# Mutating a minibinder against an EVE domain-containing protein

The starting design was an 80-residue minibinder that rested its third and fourth helices against an EVE domain-containing protein from Actinomycetes. All structures and outcomes described here were computed, and none was measured in the laboratory.

Target sequence: MAPAITRTTLGAWLLKANPAVWDLRRFLADGETRLTSWSVRRGYRSALMRPGDPVVFWLSGPGTGGLTRGVWGLGHVVAEAEPWDEAEAGWWLDDTARRGLRARVRVDVPLLEQPLPAADLRAAGLTDLEVQRMPQGSNPSWVSRDQLEVLTELLPDWPEPPPPVG

Starting design: MSRFEREEDREEREFLARLIDKYLPDNERARELKRELLRPGARISVSEFFEKLASIVPPGAEYILDRIYDEFERKFGGRR

Here is the predicted structure of the unmutated complex.
């Protein structure tokens, strides 16, 4: 039985994208190289997200097609969650994914030059991430501190967090 | 910055204390968190509350956190 997420167990938040709902191909074609916000479910997890918390951007879901499933970006939370504003929907394709009790989290998440395939995580023995066990779960997901130690061995250096606002 | 205890903030903290009673066993950690919520002049953010609550919830009981959040949000979430 996994414990609740606490400041002592949290390694990084994990934000999932499904290309059937959020248009990664158009995002890339428009020349975007980093995420600046994301939609998450309002809940205790969104209430815990703080500036400086590490973020992993993860691509999965039935709409990936030829896109690599796995880690596409690394970054940080920039500001606490705020109410979602539909006018800022951008590349979202399906308003069902934008409806309901949603929050907007400001992030700074540069995309990787090469995504890390989900298969490489499994080959390295990392098979118990929440996103792997429950791929259809709500955002945010997470990576524990122990899991992050393994994951970072497979990734480039984490980018520097942005300076505090203000 | 504000030192005021608004009536709305008191009502919110009292509701959270009742949710602790509803979902958690009556133990010293739960009682301590309730005392902190109800202390006159208390200054505890929603984020700080959920950090403290997460640290006292038994393993396998993460669903309690979301139930408390959902009930709280249903009652007070329109206030922003």
């Amino acid at each position: 039985m996994a414990p609740a997420i606490t400041r002592t167990t949290l390694g990084a938040w994990l934000l999932k994208a499904n290309p059937a709902v959020w248009d990664l191909r158009r995002f890339l074609a428009d020349g975007e190289t980093r995420l600046t916000s994301w939609s998450v479910r309002r809940g205790y997890r969104s209430a815990l997200m703080r500036p400086g918390d590490p973020v992993v951007f993860w691509l999965s879901g039935p709409g990936t097609g030829g896109l690599t499933r796995g880690v596409w970006g690394l970054g940080h939370v920039v500001a606490e969650a705020e109410p979602w504003d539909e006018a800022e929907a951008g590349w979202w394709l399906d308003d069902t994914a934008r409806r309901g009790l949603r929050a907007r989290v400001r992030v700074d998440v540069p995309l990787l030059e090469q995504p890390l395939p989900a298969a490489d995580l499994r080959a390295a023995g990392l098979t118990d991430l929440e996103v792997q066990r429950m791929p259809q779960g709500s955002n945010p997901s997470w990576v524990s501190r122990d899991q992050l130690e393994v994951l970072t061995e497979l990734l480039p250096d984490w980018p520097e967090p942005p300076p505090p606002v203000g | 910055m504000s030192r005021f205890e608004r009536e709305e903030d008191r009502e919110e903290r009292e509701f959270l204390a009742r949710l602790i009673d509803k979902y958690l066993p009556d133990n010293e950690r739960a009682r301590e968190l309730k005392r902190e919520l109800l202390r006159p002049g208390a200054r505890i953010s929603v984020s700080e509350f959920f950090e403290k609550l997460a640290s006292i919830v038994p393993p396998g009981a993460e669903y309690i956190l979301d139930r408390i959040y959902d009930e709280f949000e249903r009652k007070f979430g329109g206030r922003r």

Binder residues F50, E62, L65, D66 and Y69 surrounded target Y44. Nearby, the binder's acidic E51, E62, D70 and E73 formed salt bridges with target R50, R45, R41 and R42, respectively. Binder S47 and G60 hydrogen-bonded to the target backbone at A47 and A2. Each new design was made from and compared with the template, meaning the best design so far.

## E to D at position 62 and Y to L at position 69

Changing E to D at position 62 and Y to L at position 69 was expected to hurt greatly. In the template, E62 touched target A4, hydrogen-bonded to Y44 and paired with R45, while binder Y69 lay across target R42, G43, Y44 and A47. Aspartate has less reach than glutamate, and leucine lacks a flat ring. Either could have mattered, but the design could not be placed reliably on the target and was dropped.

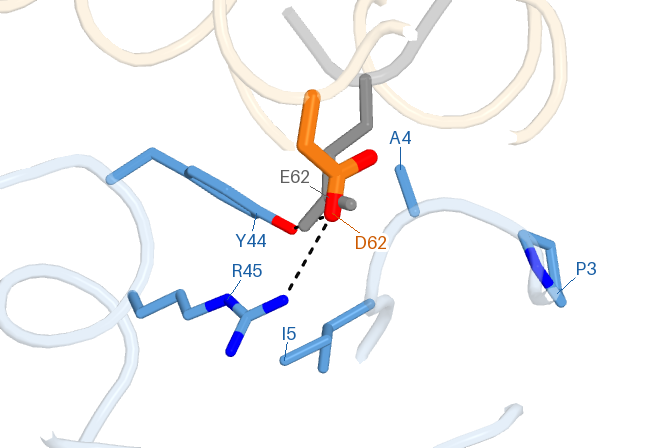
E to D at position 62, with the old side chain in gray, the new in orange, and target residues including A4, Y44 and R45 in blue. Here and below, any dashes link polar atoms that lie close in one sampled model; the description keeps to bonds found in a majority of the models.

## G to S at position 60 and Y to N at position 69

G to S at position 60, with Y to N at position 69, was also expected to hurt badly. No dependable binding arrangement emerged. Serine may have strained the loop whose backbone bonded to target A2, and the small, polar asparagine probably could not cover the surface beneath the tyrosine. The template stood.

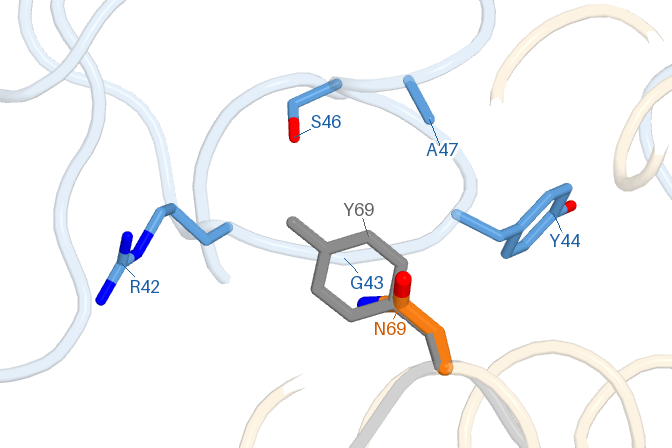
Y to N at position 69, beside target R42, G43, Y44 and A47.

## A to Y at position 54 and Y to D at position 69

Together, A to Y at position 54 and Y to D at position 69 were expected to hurt severely, and neither was kept. The binder's placement was uncertain. Its A54 had only grazed target A4, I5 and T6, so a tyrosine may not have fitted there, while aspartate put a charge where a ring had provided packing.

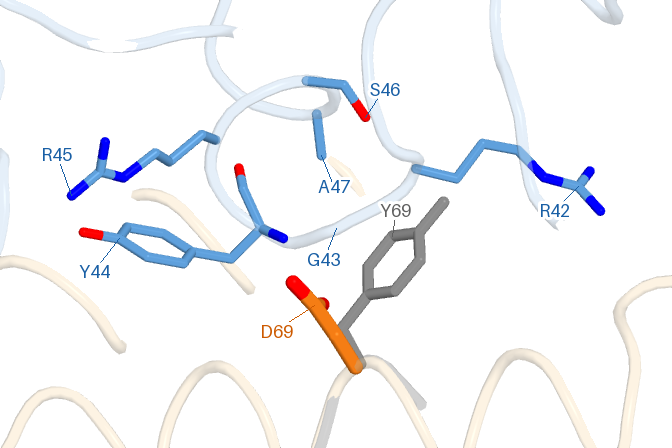
Y to D at position 69, with target residues R42 through A47.

## E to V at position 62

On its own, E to V at position 62 was expected to hurt. Valine sat against target P3, A4 and Y44, but could form neither the hydrogen bond to Y44 nor the salt bridge with R45. Nonpolar contact apparently did not repay the loss of these polar interactions, and the template kept its glutamate.

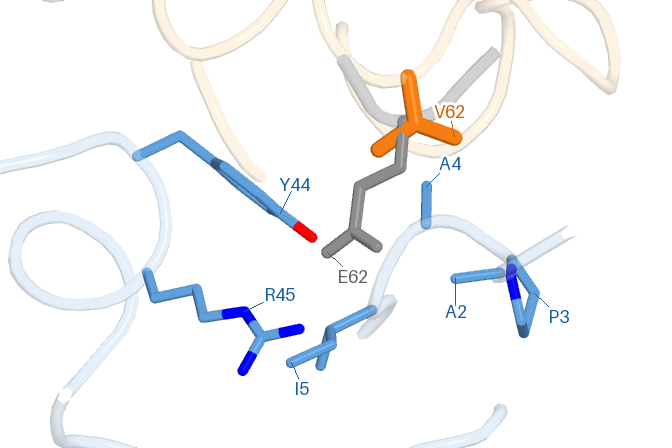
E to V at position 62, near target P3, A4, Y44 and R45.

## A to G at position 54 and D to P at position 70

Combining A to G at position 54 with D to P at position 70 was expected to hurt. Glycine still brushed target A4 and T6, but proline gave up the salt bridge with target R41. Binder D66 also lost its hydrogen bond to the target Y44 backbone, perhaps because proline, lacking an amide hydrogen, distorted the fourth helix. Although binder E62 gained contacts with target A2 and P3, the pair was discarded.

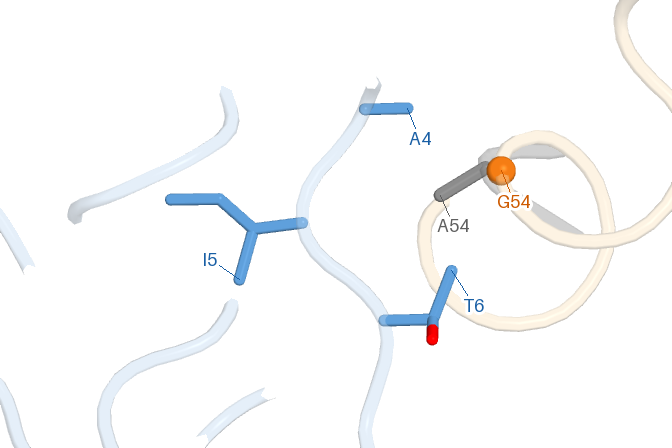
A to G at position 54, opposite target A4, I5 and T6.

## A to E at position 54 and G to R at position 78

The mutations A to E at position 54 and G to R at position 78 were expected to hurt considerably and were set aside. The modelled complex was too uncertain to interpret. Binder G78 had made no lasting contact, so crowding of the glutamate against target A4, I5 and T6 was plausible, though the two effects could not be separated.

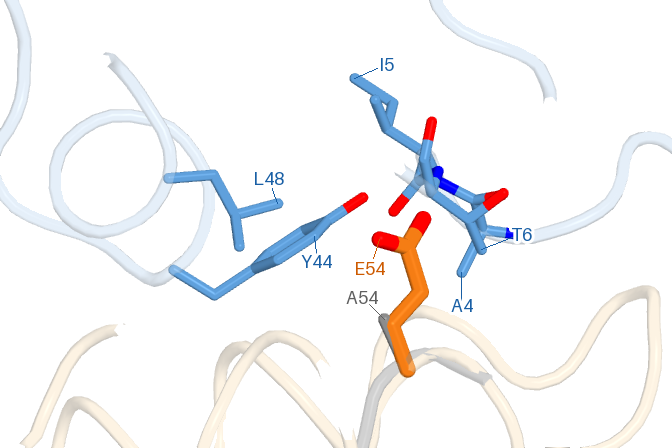
A to E at position 54, with target A4, I5, T6, Y44 and L48.

## F to Y at position 4 and E to L at position 5

Changing F to Y at position 4 and E to L at position 5 was expected to help. Neither loop position touched the target consistently before or after, so their own contacts did not explain the gain. Elsewhere, the backbone of binder S2 gained a hydrogen bond to target E80, and binder D66 paired with target R41, suggesting an indirect effect. This design became the template.

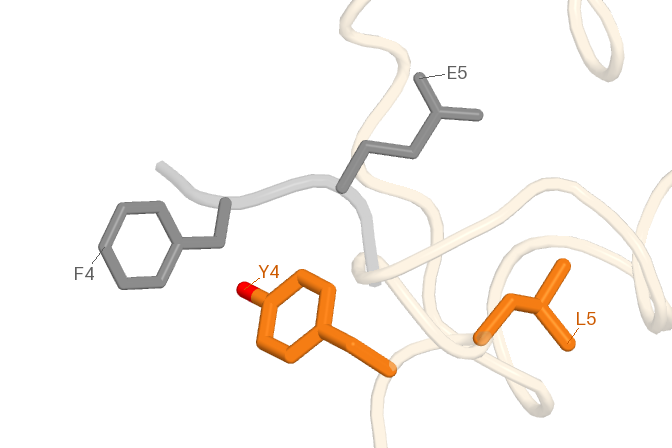
F to Y at position 4 and E to L at position 5 of the binder.

## Y to F at position 69 and E to K at position 73

Y to F at position 69, joined by E to K at position 73, was expected to hurt greatly. Phenylalanine preserved the ring's packing. Lysine still touched target R42, but replaced a salt bridge with neighbouring positive charges, a likely penalty that this pair did not isolate. The backbone bond between binder G60 and target A2 also disappeared. Neither mutation was retained.

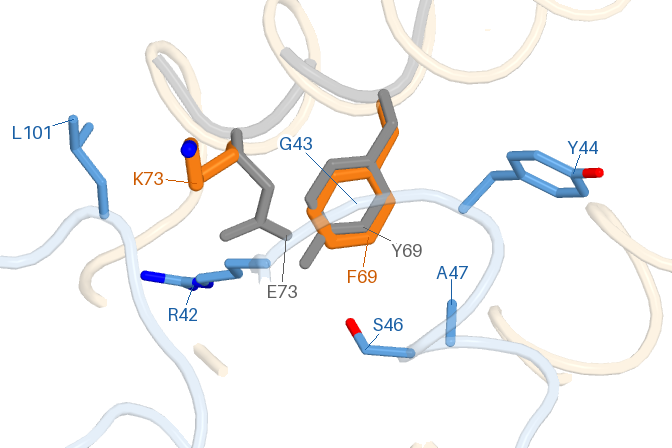
Y to F at position 69 and E to K at position 73, near target R42, G43, Y44 and A47.

## S to D at position 2 and Y to F at position 69

Pairing S to D at position 2 with Y to F at position 69 was expected to hurt, leaving the template unchanged. The backbone bond from position 2 to target E80 survived, as did the ring's packing, so the contacts offered no clear cause. Repulsion between the new aspartate and target E80 was one possibility.

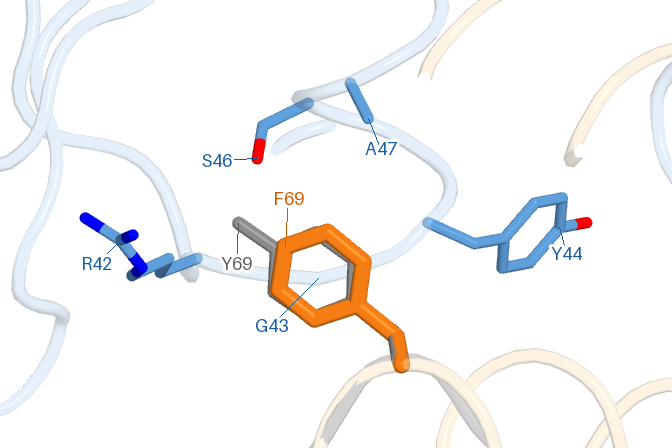
Y to F at position 69, alongside target R42, G43, Y44, S46 and A47.

## E to S at position 51

The single mutation E to S at position 51 was expected to help. Glutamate had leaned on target R7 and formed a salt bridge with target R50. Serine lost that bridge, but stayed against R7 and hydrogen-bonded to its backbone, so a short polar side chain seemed to fit better.

Other contacts shifted too. Binder S47 moved its hydrogen bond from the backbone of target A47 to that of L48 and added one to R50. Binder S2 gained a further bond to target E80, while binder D66 let go of target R41. The design was carried forward as the template.

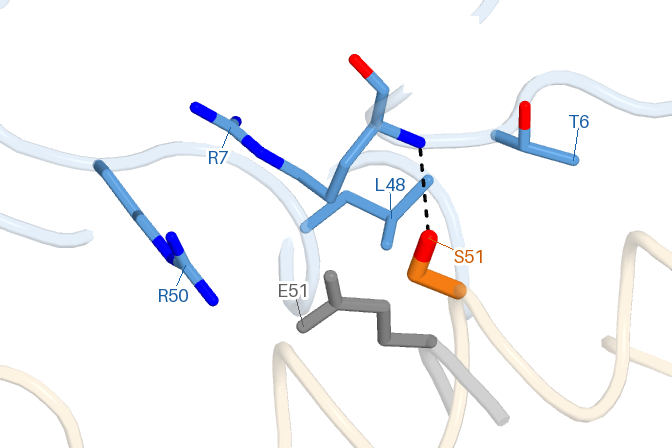
E to S at position 51, among target T6, R7, L48 and R50.

## A to E at position 61 and Y to F at position 69

A to E at position 61 with Y to F at position 69 was expected to make little difference. Position 61 had no stable target contact in either form. Phenylalanine kept the packing but lost a hydrogen bond that Y69 made to target R42 in this template. The ring therefore appeared more important than its hydroxyl, unless the two mutations offset each other. The template stayed as it was.

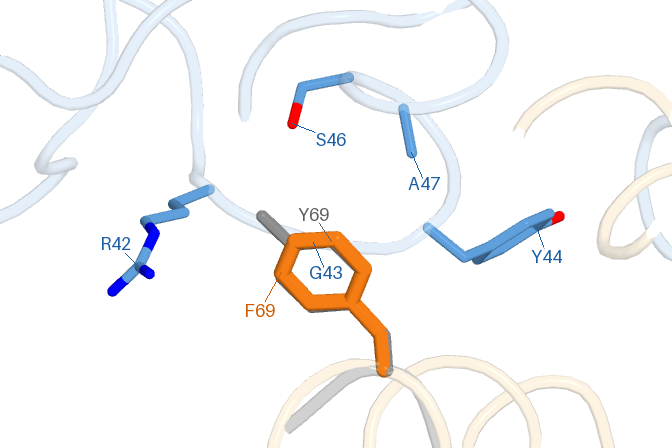
Y to F at position 69, shown with target R42, G43, Y44 and A47.

## L to Q at position 65

Mutating L to Q at position 65 was expected to hurt severely. Leucine had rested against target Y44, and with glutamine no trustworthy complex was predicted. Because nothing else was mutated, this suggested that the site needed a nonpolar side chain, perhaps because a buried amide would lose water without finding new partners. Leucine was retained.

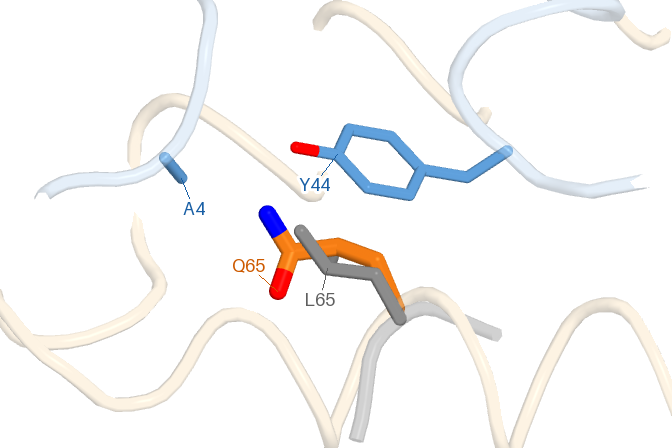
L to Q at position 65, next to target A4 and Y44.

## D to T at position 9 and D to N at position 66

Taken together, D to T at position 9 and D to N at position 66 were expected to help. Position 9 made no persistent contact, and asparagine kept the hydrogen bond to the target Y44 backbone. Binder Y4 now lay against target A47 and bonded through its backbone to target E80, although binder R3 approached the like-charged target R42.

The binder also lost the S2 backbone bond to target E80, the S47 bond to target L48 and the E62 contact with target A4. Better seating of its N-terminal loop may have outweighed these costs, but neither mutation could be credited alone. Both entered the template.

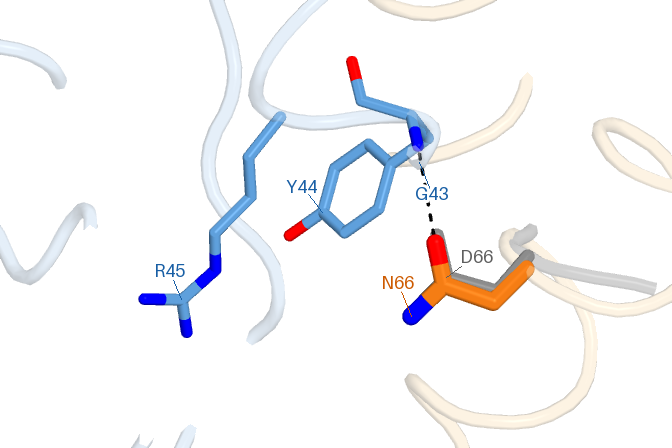
D to N at position 66, beside target G43, Y44 and R45.

## Y to V at position 4 and L to F at position 65

Y to V at position 4 plus L to F at position 65 was expected to hurt badly. The design found no convincing position on the target and was dropped. Valine may have been too short to reach target A47, and phenylalanine, though nonpolar, may have been too bulky for leucine's place beside target Y44.

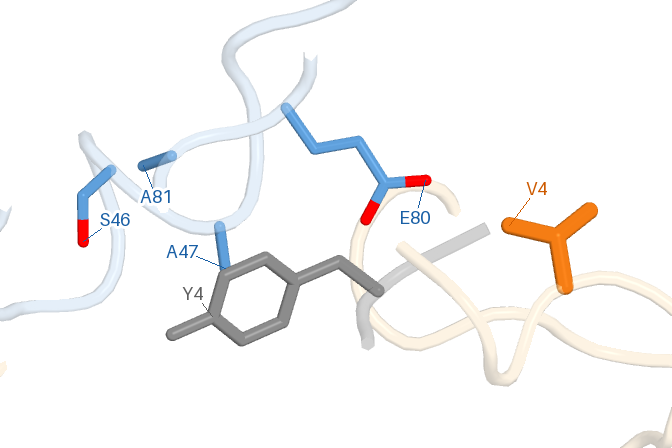
Y to V at position 4, near target S46, A47, E80 and A81.

## F to R at position 50 and P to A at position 59

Changing F to R at position 50 and P to A at position 59 was expected to hurt greatly, so the template remained. Binder F50 had pressed against target Y44, and binder P59 against target M1. The new contacts could not be modelled reliably, but arginine probably brought charge into a nonpolar cluster, and alanine may have loosened the loop.

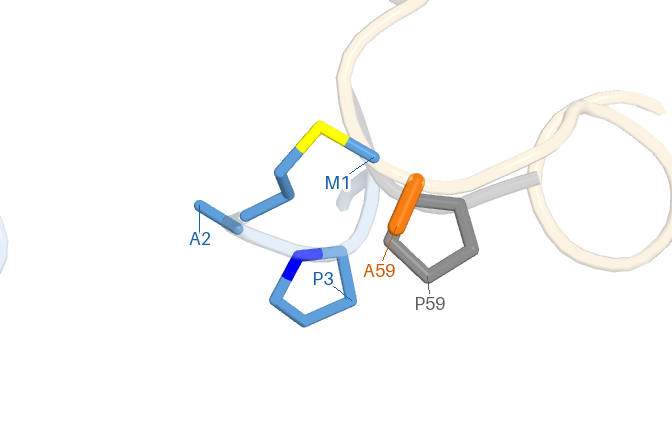
P to A at position 59, with target M1, A2 and P3.

## The best design and what the target favored

The best design carried F to Y at position 4, E to L at position 5, D to T at position 9, E to S at position 51 and D to N at position 66. Collectively, these were expected to help greatly relative to the start, and the interface was predicted with confidence.

Best design: MSRYLREETREEREFLARLIDKYLPDNERARELKRELLRPGARISVSEFFSKLASIVPPGAEYILNRIYDEFERKFGGRR

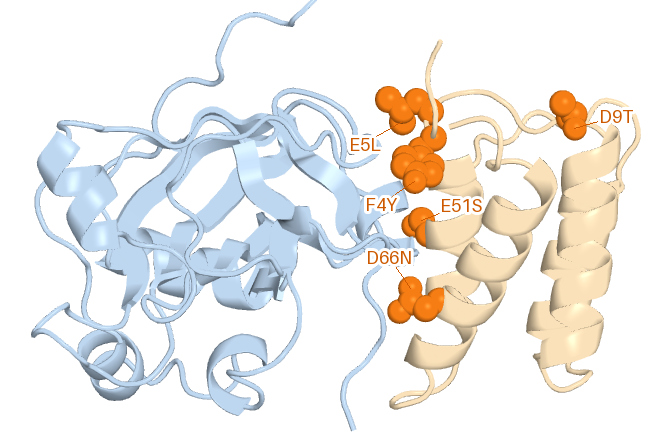
The whole complex, with the target in pale blue, the binder in pale orange and the side chains that differ from the start as orange spheres.

The predictions favored a binder that enclosed target Y44 with phenylalanine at position 50, leucine at 65 and an aromatic ring at 69. Around this core, they favored glutamates at 62 and 73 facing target R45 and R42, and neutral polar side chains at 47, 51 and 66 bonding to the target backbone. At the edges, binder P59 and G60 met the target's N-terminus, while binder Y4 lay against target A47 and binder L5 against target R50 and E80.

The clearest things to avoid, according to the predictions, were polar glutamine at 65 and nonpolar valine at 62. Paired mutations argued more tentatively against losing the ring at 69, positive charge at 50 or 73, bulk at 54 or 65, an acid at 2 and proline at 70.